# Fitting a nanobody to anti-sigma F factor

The site on this target, anti-sigma F factor from the Terrabacteria group, is largely helical and mixes acidic, basic and hydrophobic side chains. A binder must cover the greasy patches without stranding a charge or pressing it against another of the same sign. Everything said here about binding, structures and outcomes alike, comes from computation and has not been measured.

Target sequence: MHNEMKSSFLAKSENVIYARTIAVGFLLNLNLEMGVLNEIKTVISEAVTNAIVHGYGSDPSEWVHLNMKYDDEAIEMEVIDYGIGIEDVEKAKEPLYSTKVDEERAGLGFTIMEVFTDRLDVISSLGRGTTVKMKKKYYAK

Starting nanobody sequence: QVQLVESGGGLVQAGGSLRLSCAASGSNLYENVTGWYRQAPGKQRELVAAIFGDRILKYADSVKGRFTLSRDNAKNTVYLQMNSLKPEDTAVYYCNVFEGLDYWGQGTQVTVSS

Numbering is sequential along each chain and follows no antibody scheme. Every edit is to the nanobody, and each design is compared with the incumbent, the best design so far. The first incumbent is the starting nanobody, which has no reliable modelled pose.

## CDR3 and CDR1

What does F98R, in CDR3, do to the starting nanobody?

Result: It gives a far better predicted binder, which becomes the incumbent. With Phe98 there is no dependable pose, whereas Arg98 forms a salt bridge with target Glu46 and packs against target Arg105 and Leu108. Arginine probably fits because its charged tip meets the acid while its long stem lies along neighbouring side chains, despite the like charge on Arg105.

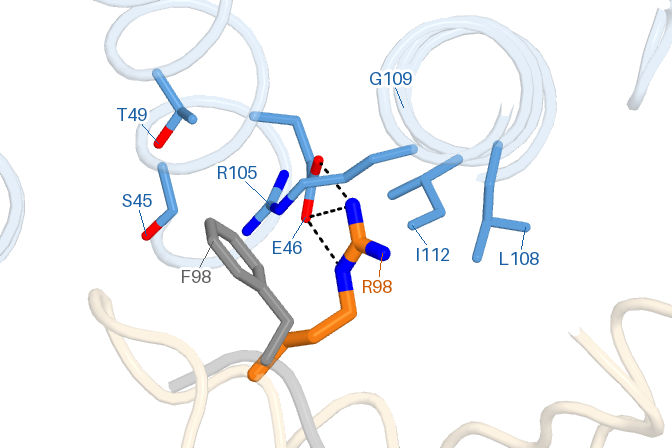
F98R near target Glu46, Arg105 and Leu108, with the old side chain gray, the new one orange and target residues blue. Dashes in these pictures mark polar contacts in a single prediction; the text goes by what most predictions agree on, which may be fewer bonds.

What happens when E31D shortens an acidic side chain in CDR1?

Result: The edit is predicted to be neutral and is not kept. Glu31 rests against target Asn38, and Asp31 adds a hydrogen bond to that contact. Elsewhere, binder Arg55 reaches target Phe116. The new bond may merely replace one with water.

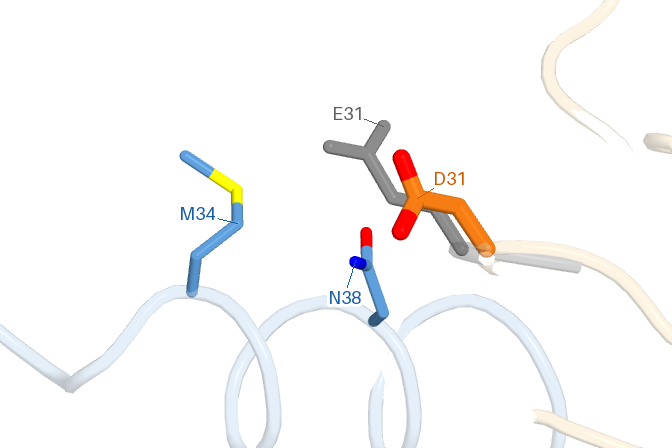
E31D beside target Met34 and Asn38.

How does the design fare when R98D reverses a charge in CDR3?

Result: It is predicted to bind far more weakly. Asp98 gives up arginine's salt bridge and packing, and sits near the like charge of target Glu46. The pose shifts, bringing new contacts with target Ala106 and the Arg20 region but costing others, including binder Lys58 on target Leu96. Repulsion where there was attraction is the likely cause, and Arg98 stays.

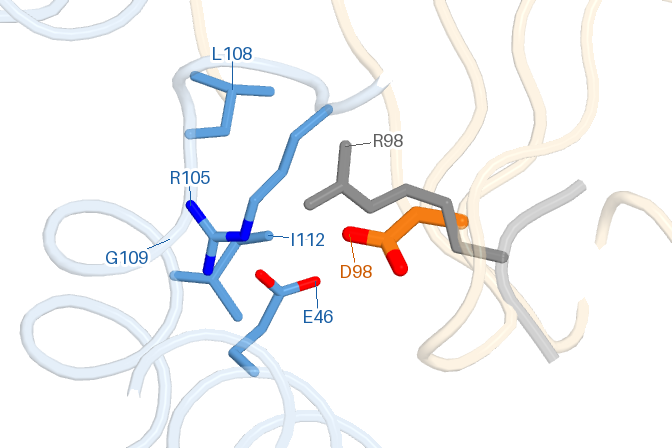
R98D with target Glu46, Arg105 and Leu108.

## CDR2 and CDR3

What follows when F52Y adds a hydroxyl to a ring in CDR2?

Result: Predicted binding is about the same, so the incumbent stands. Phe52 lies against target Asn38, Glu39 and Phe116, and Tyr52 keeps the latter two without gaining a hydrogen bond. Binder Glu31 also leaves Asn38, and binder Asn32 loses its hydrogen bond to target Arg20, at no evident cost.

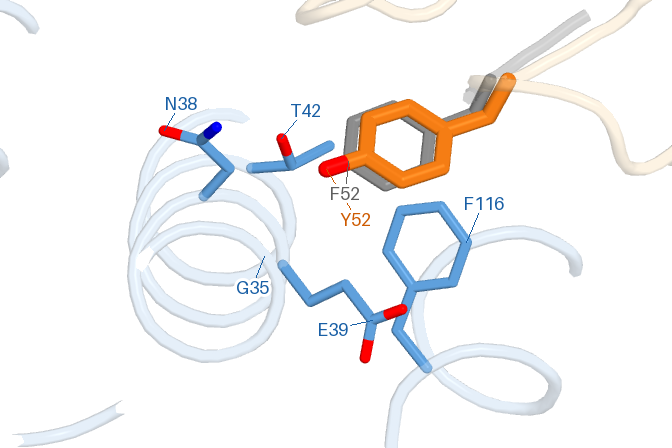
F52Y among target Asn38, Glu39, Thr42 and Phe116.

What is the effect of R98S + L101Q, both in CDR3?

Result: This design is a much poorer predicted binder and is set aside. In the incumbent, Arg98 pairs with target Glu46 and Leu101 packs on target Ser13 and Ile17. With serine and glutamine, no trustworthy pose emerges. Losing the salt bridge could explain this, but a hydrophobic contact is removed too, and the effects cannot be separated.

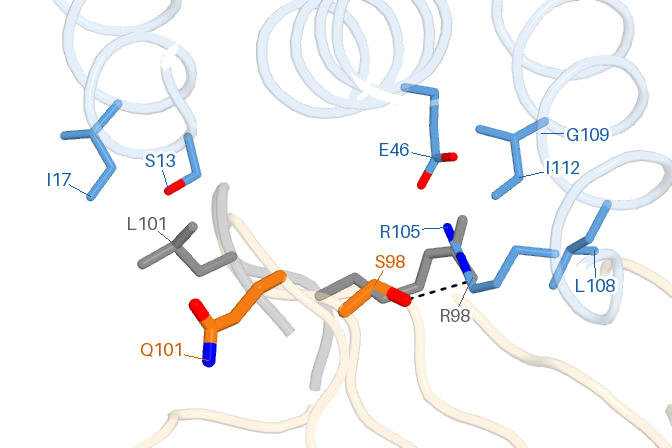
R98S + L101Q with target Ser13, Ile17, Glu46, Arg105 and Leu108.

Does R55K, exchanging one base for another in CDR2, matter?

Result: The score is essentially unchanged, and Arg55 remains. Arginine packs on target Val115, while lysine touches both Val115 and Phe116. Either residue presumably offers enough hydrocarbon stem for this hydrophobic patch.

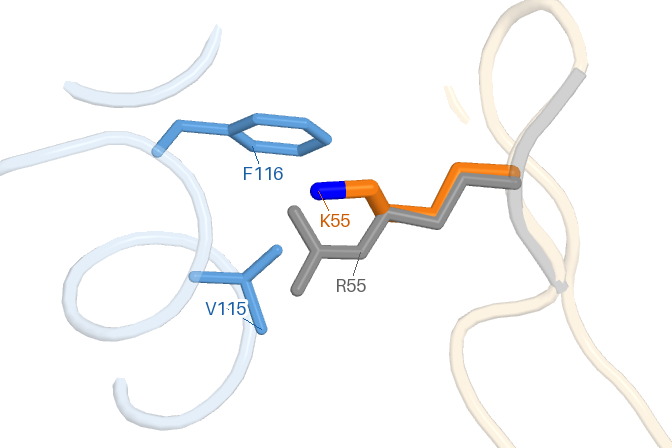
R55K next to target Val115 and Phe116.

How does CDR2 respond to F52P + L57Y?

Result: The pair is predicted to be deleterious and is dropped. Pro52 keeps target Phe116 and gains Ile112, but abandons Asn38 and Glu39. Tyr57 makes no lasting contact where Leu57 packed on Phe116. Binder Ile56 takes over from Arg55 at target Val115, and binder Lys58 leaves target Leu96. Proline's rigidity or tyrosine's bulk may be rearranging the loop.

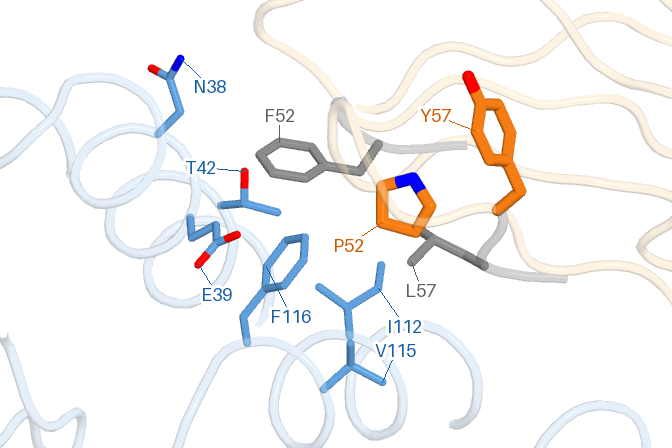
F52P + L57Y with target Asn38, Glu39, Ile112, Val115 and Phe116.

What comes of R55N + R98H, replacing arginines in CDR2 and CDR3?

Result: The design is far inferior by the score, and the incumbent holds. Arg55 packed on target Val115 and Arg98 paired with target Glu46, but now the model cannot place the nanobody with confidence. Histidine is shorter than arginine and mostly uncharged at neutral pH, so it is probably a poor partner for Glu46. Asn55 may also contribute.

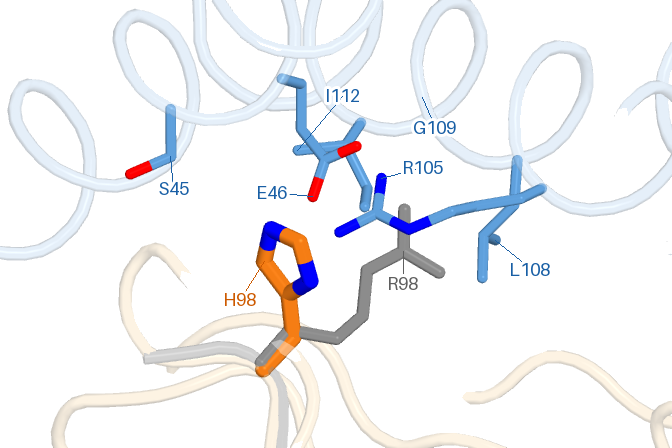
R98H near target Glu46, Arg105 and Leu108, with the variant overlaid on the earlier design's pose.

What changes when K58S trims a CDR2 side chain?

Result: Predicted binding hardly moves, and the edit is not adopted. Lys58 packs against target Leu96, in a loop, whereas Ser58 only grazes it. That lysine contact seems to contribute little.

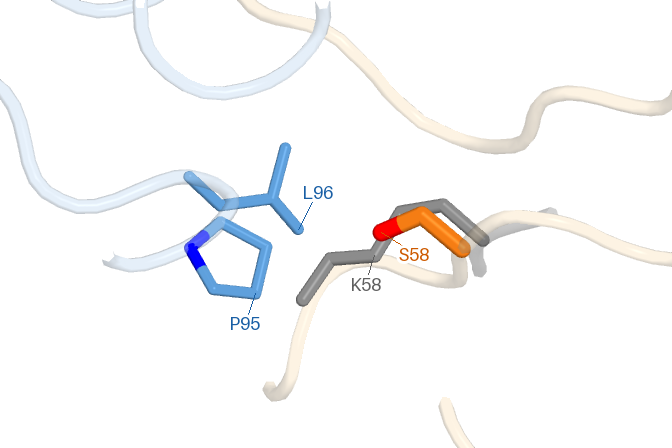
K58S beside target Pro95 and Leu96.

What happens when F52E + G100E puts acids into CDR2 and CDR3?

Result: The design is predicted to bind worse and is discarded. Glu52 hydrogen-bonds to target Thr42 and keeps Phe116, but loses the ring's packing on Asn38 and Glu39. Gly100 only brushed target Val16, Arg20, Ser45 and Thr49, while Glu100 presses on Val16 and Ile17. Binder Arg55 gains a salt bridge to target Glu39 and a hydrogen bond to the Val115 backbone, and the Asn32 bond to target Arg20 goes. Placing either acid against hydrophobic surface could outweigh the gains.

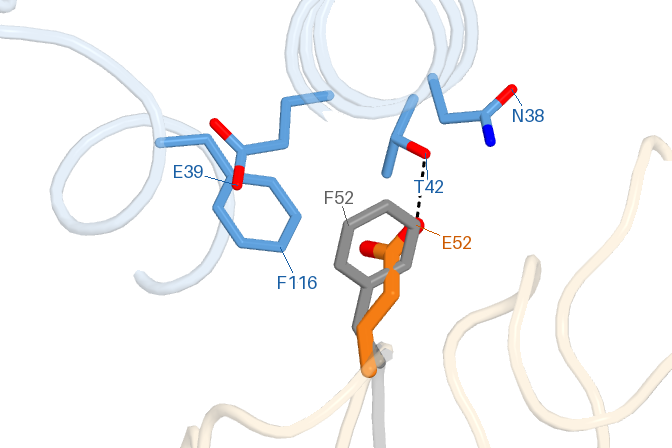
F52E among target Asn38, Glu39, Thr42 and Phe116.

How does F52M, a flexible chain in place of the CDR2 ring, compare?

Result: It is predicted to bind more tightly, and this design becomes the incumbent. Met52 retains the contacts of Phe52 with target Asn38, Glu39 and Phe116, and also packs on Thr42. An uncharged, pliable side chain plausibly follows this surface more closely than the rigid rings of phenylalanine and tyrosine.

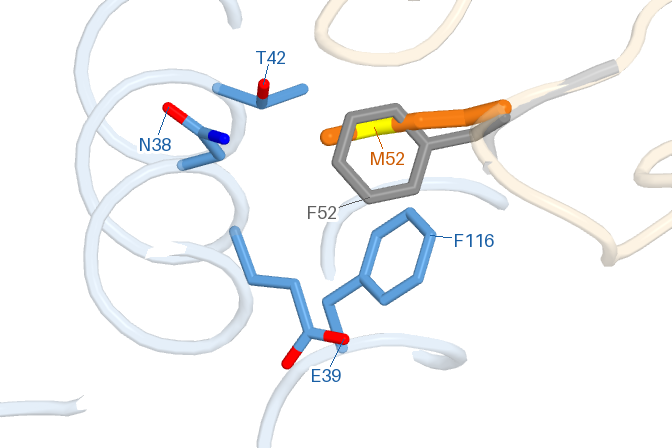
F52M with target Asn38, Glu39, Thr42 and Phe116.

## The loops against the target helices

What does V33F + G100D, in CDR1 and CDR3, bring?

Result: Predicted binding is far worse, and neither edit is kept. Val33 packs on target Ile112, and Phe33 extends to Leu108 as well. Asp100 trades glycine's light contacts for packing on target Ile17. Meanwhile binder Asn32 loses its hydrogen bond to target Arg20, the Leu47 backbone loses its bond to target Glu104, and Leu101 leaves target Ser13. Either enlarged side chain may be prying the surfaces apart.

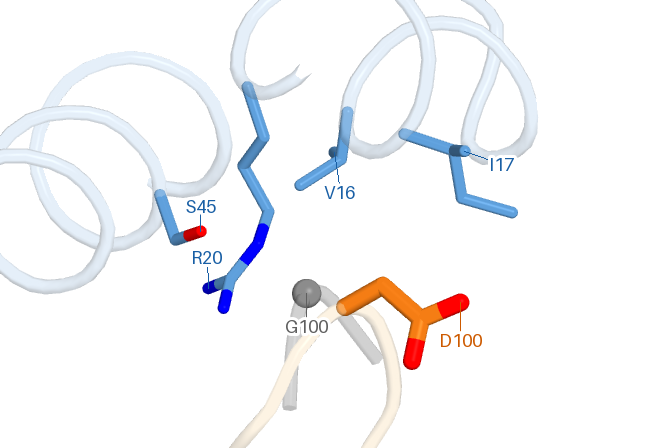
G100D near target Val16, Ile17, Arg20 and Ser45.

What is the effect of E99D, a shorter acid in CDR3?

Result: The two designs score about level, so Glu99 stays. It scarcely reaches target Arg20, whereas Asp99 forms a salt bridge there, and binder Arg98 adds packing on target Glu46. The contacts do not explain why no benefit follows.

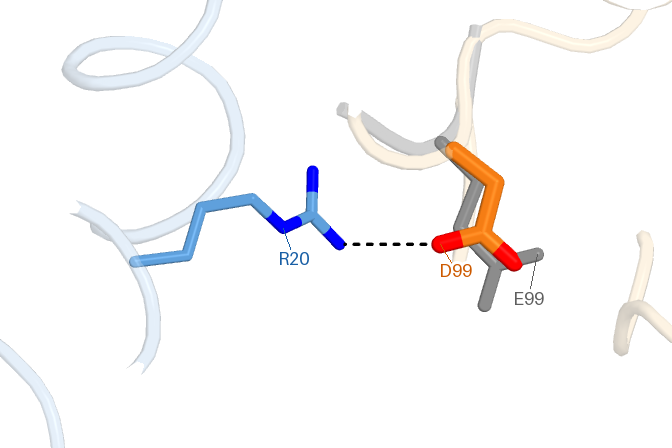
E99D beside target Arg20.

How does the interface take A50M + G100Q, in CDR2 and CDR3?

Result: This is a poorer predicted binder, and the incumbent is unchanged. Met50, like Ala50, only skims target Leu108. Gln100 packs on target Val16 and Ile17 and hydrogen-bonds to the Ser13 backbone. Binder Arg98 moves off Leu108 toward Glu46 and Ile112, and the Glu99 backbone bonds to target Arg105, but the Asn32 and Leu47 hydrogen bonds are again lost. Gln100 is uncharged, so crowding or loss of glycine's flexibility could be a problem it shares with the acids, though Met50 may also be responsible.

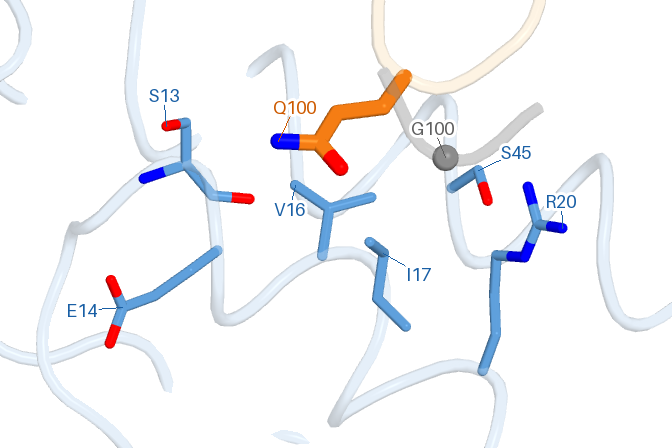
G100Q with target Ser13, Val16, Ile17 and Arg20.

What results from E31D + K58R, in CDR1 and CDR2?

Result: The pair is predicted to be beneficial, and both edits enter the new incumbent. Asp31 again adds a hydrogen bond to target Asn38. Lys58, in the Met52 design, makes only glancing contact with target Pro95. Arg58 packs on Pro95 and Leu108 and hydrogen-bonds to Thr111 and the Gly107 backbone, while binder Asn32 loses its bond to target Arg20. Arginine's broad tip can bridge acceptors that lysine or serine may miss. E31D alone was neutral in an earlier background, which points toward K58R, but that edit is never tested by itself.

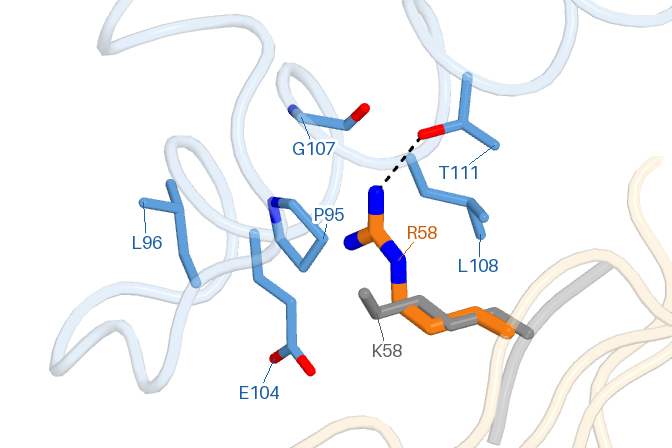
K58R with target Pro95, Gly107, Leu108 and Thr111.

## What this target wants

The best design overall carries E31D + F52M + K58R + F98R. It has a confident modelled interface and is predicted to bind far better than the starting nanobody.

Final nanobody sequence: QVQLVESGGGLVQAGGSLRLSCAASGSNLYDNVTGWYRQAPGKQRELVAAIMGDRILRYADSVKGRFTLSRDNAKNTVYLQMNSLKPEDTAVYYCNVREGLDYWGQGTQVTVSS

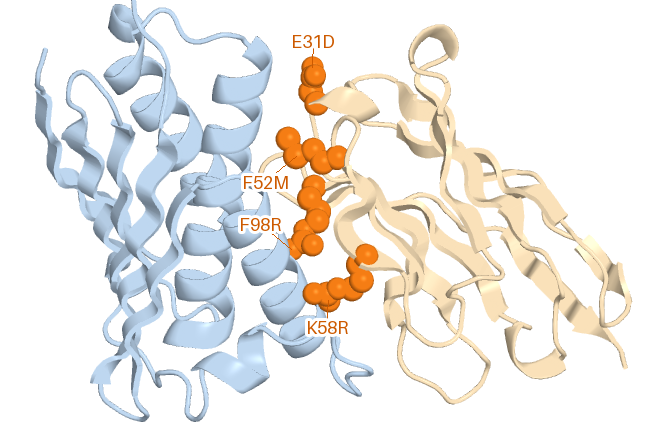
The final complex, with the target pale blue, the binder pale orange and side chains that differ from the start as orange spheres.

Above all, the predictions favor arginine at binder position 98, pairing with target Glu46 and lying along Arg105 and Leu108. They favor flexible, uncharged methionine at 52, spanning target Asn38 to Phe116. Arg58, bonding to target Thr111 and the Gly107 backbone, is favored in combination with Asp31 at target Asn38.

Hydrophobic binder residues support these positions: Val33 on target Ile112, Ala50 and framework Leu47 on Leu108, Leu57 on Val115 and Phe116, and Leu101 on Ile17. Binder Asp102 pairs with target Arg105, and framework Gln44 and Leu47 hydrogen-bond to the target's Lys100 backbone and Glu104, respectively. Position 55 accepts arginine or lysine, and 99 accepts either acid.

The predictions argue against an acid at 98 and, more tentatively, against any other replacement tried there. Paired edits also counsel caution with proline or glutamate at 52, added bulk at 33, 50 or 57, and any departure from Gly100. An extra hydrogen bond or salt bridge does not by itself ensure better predicted binding.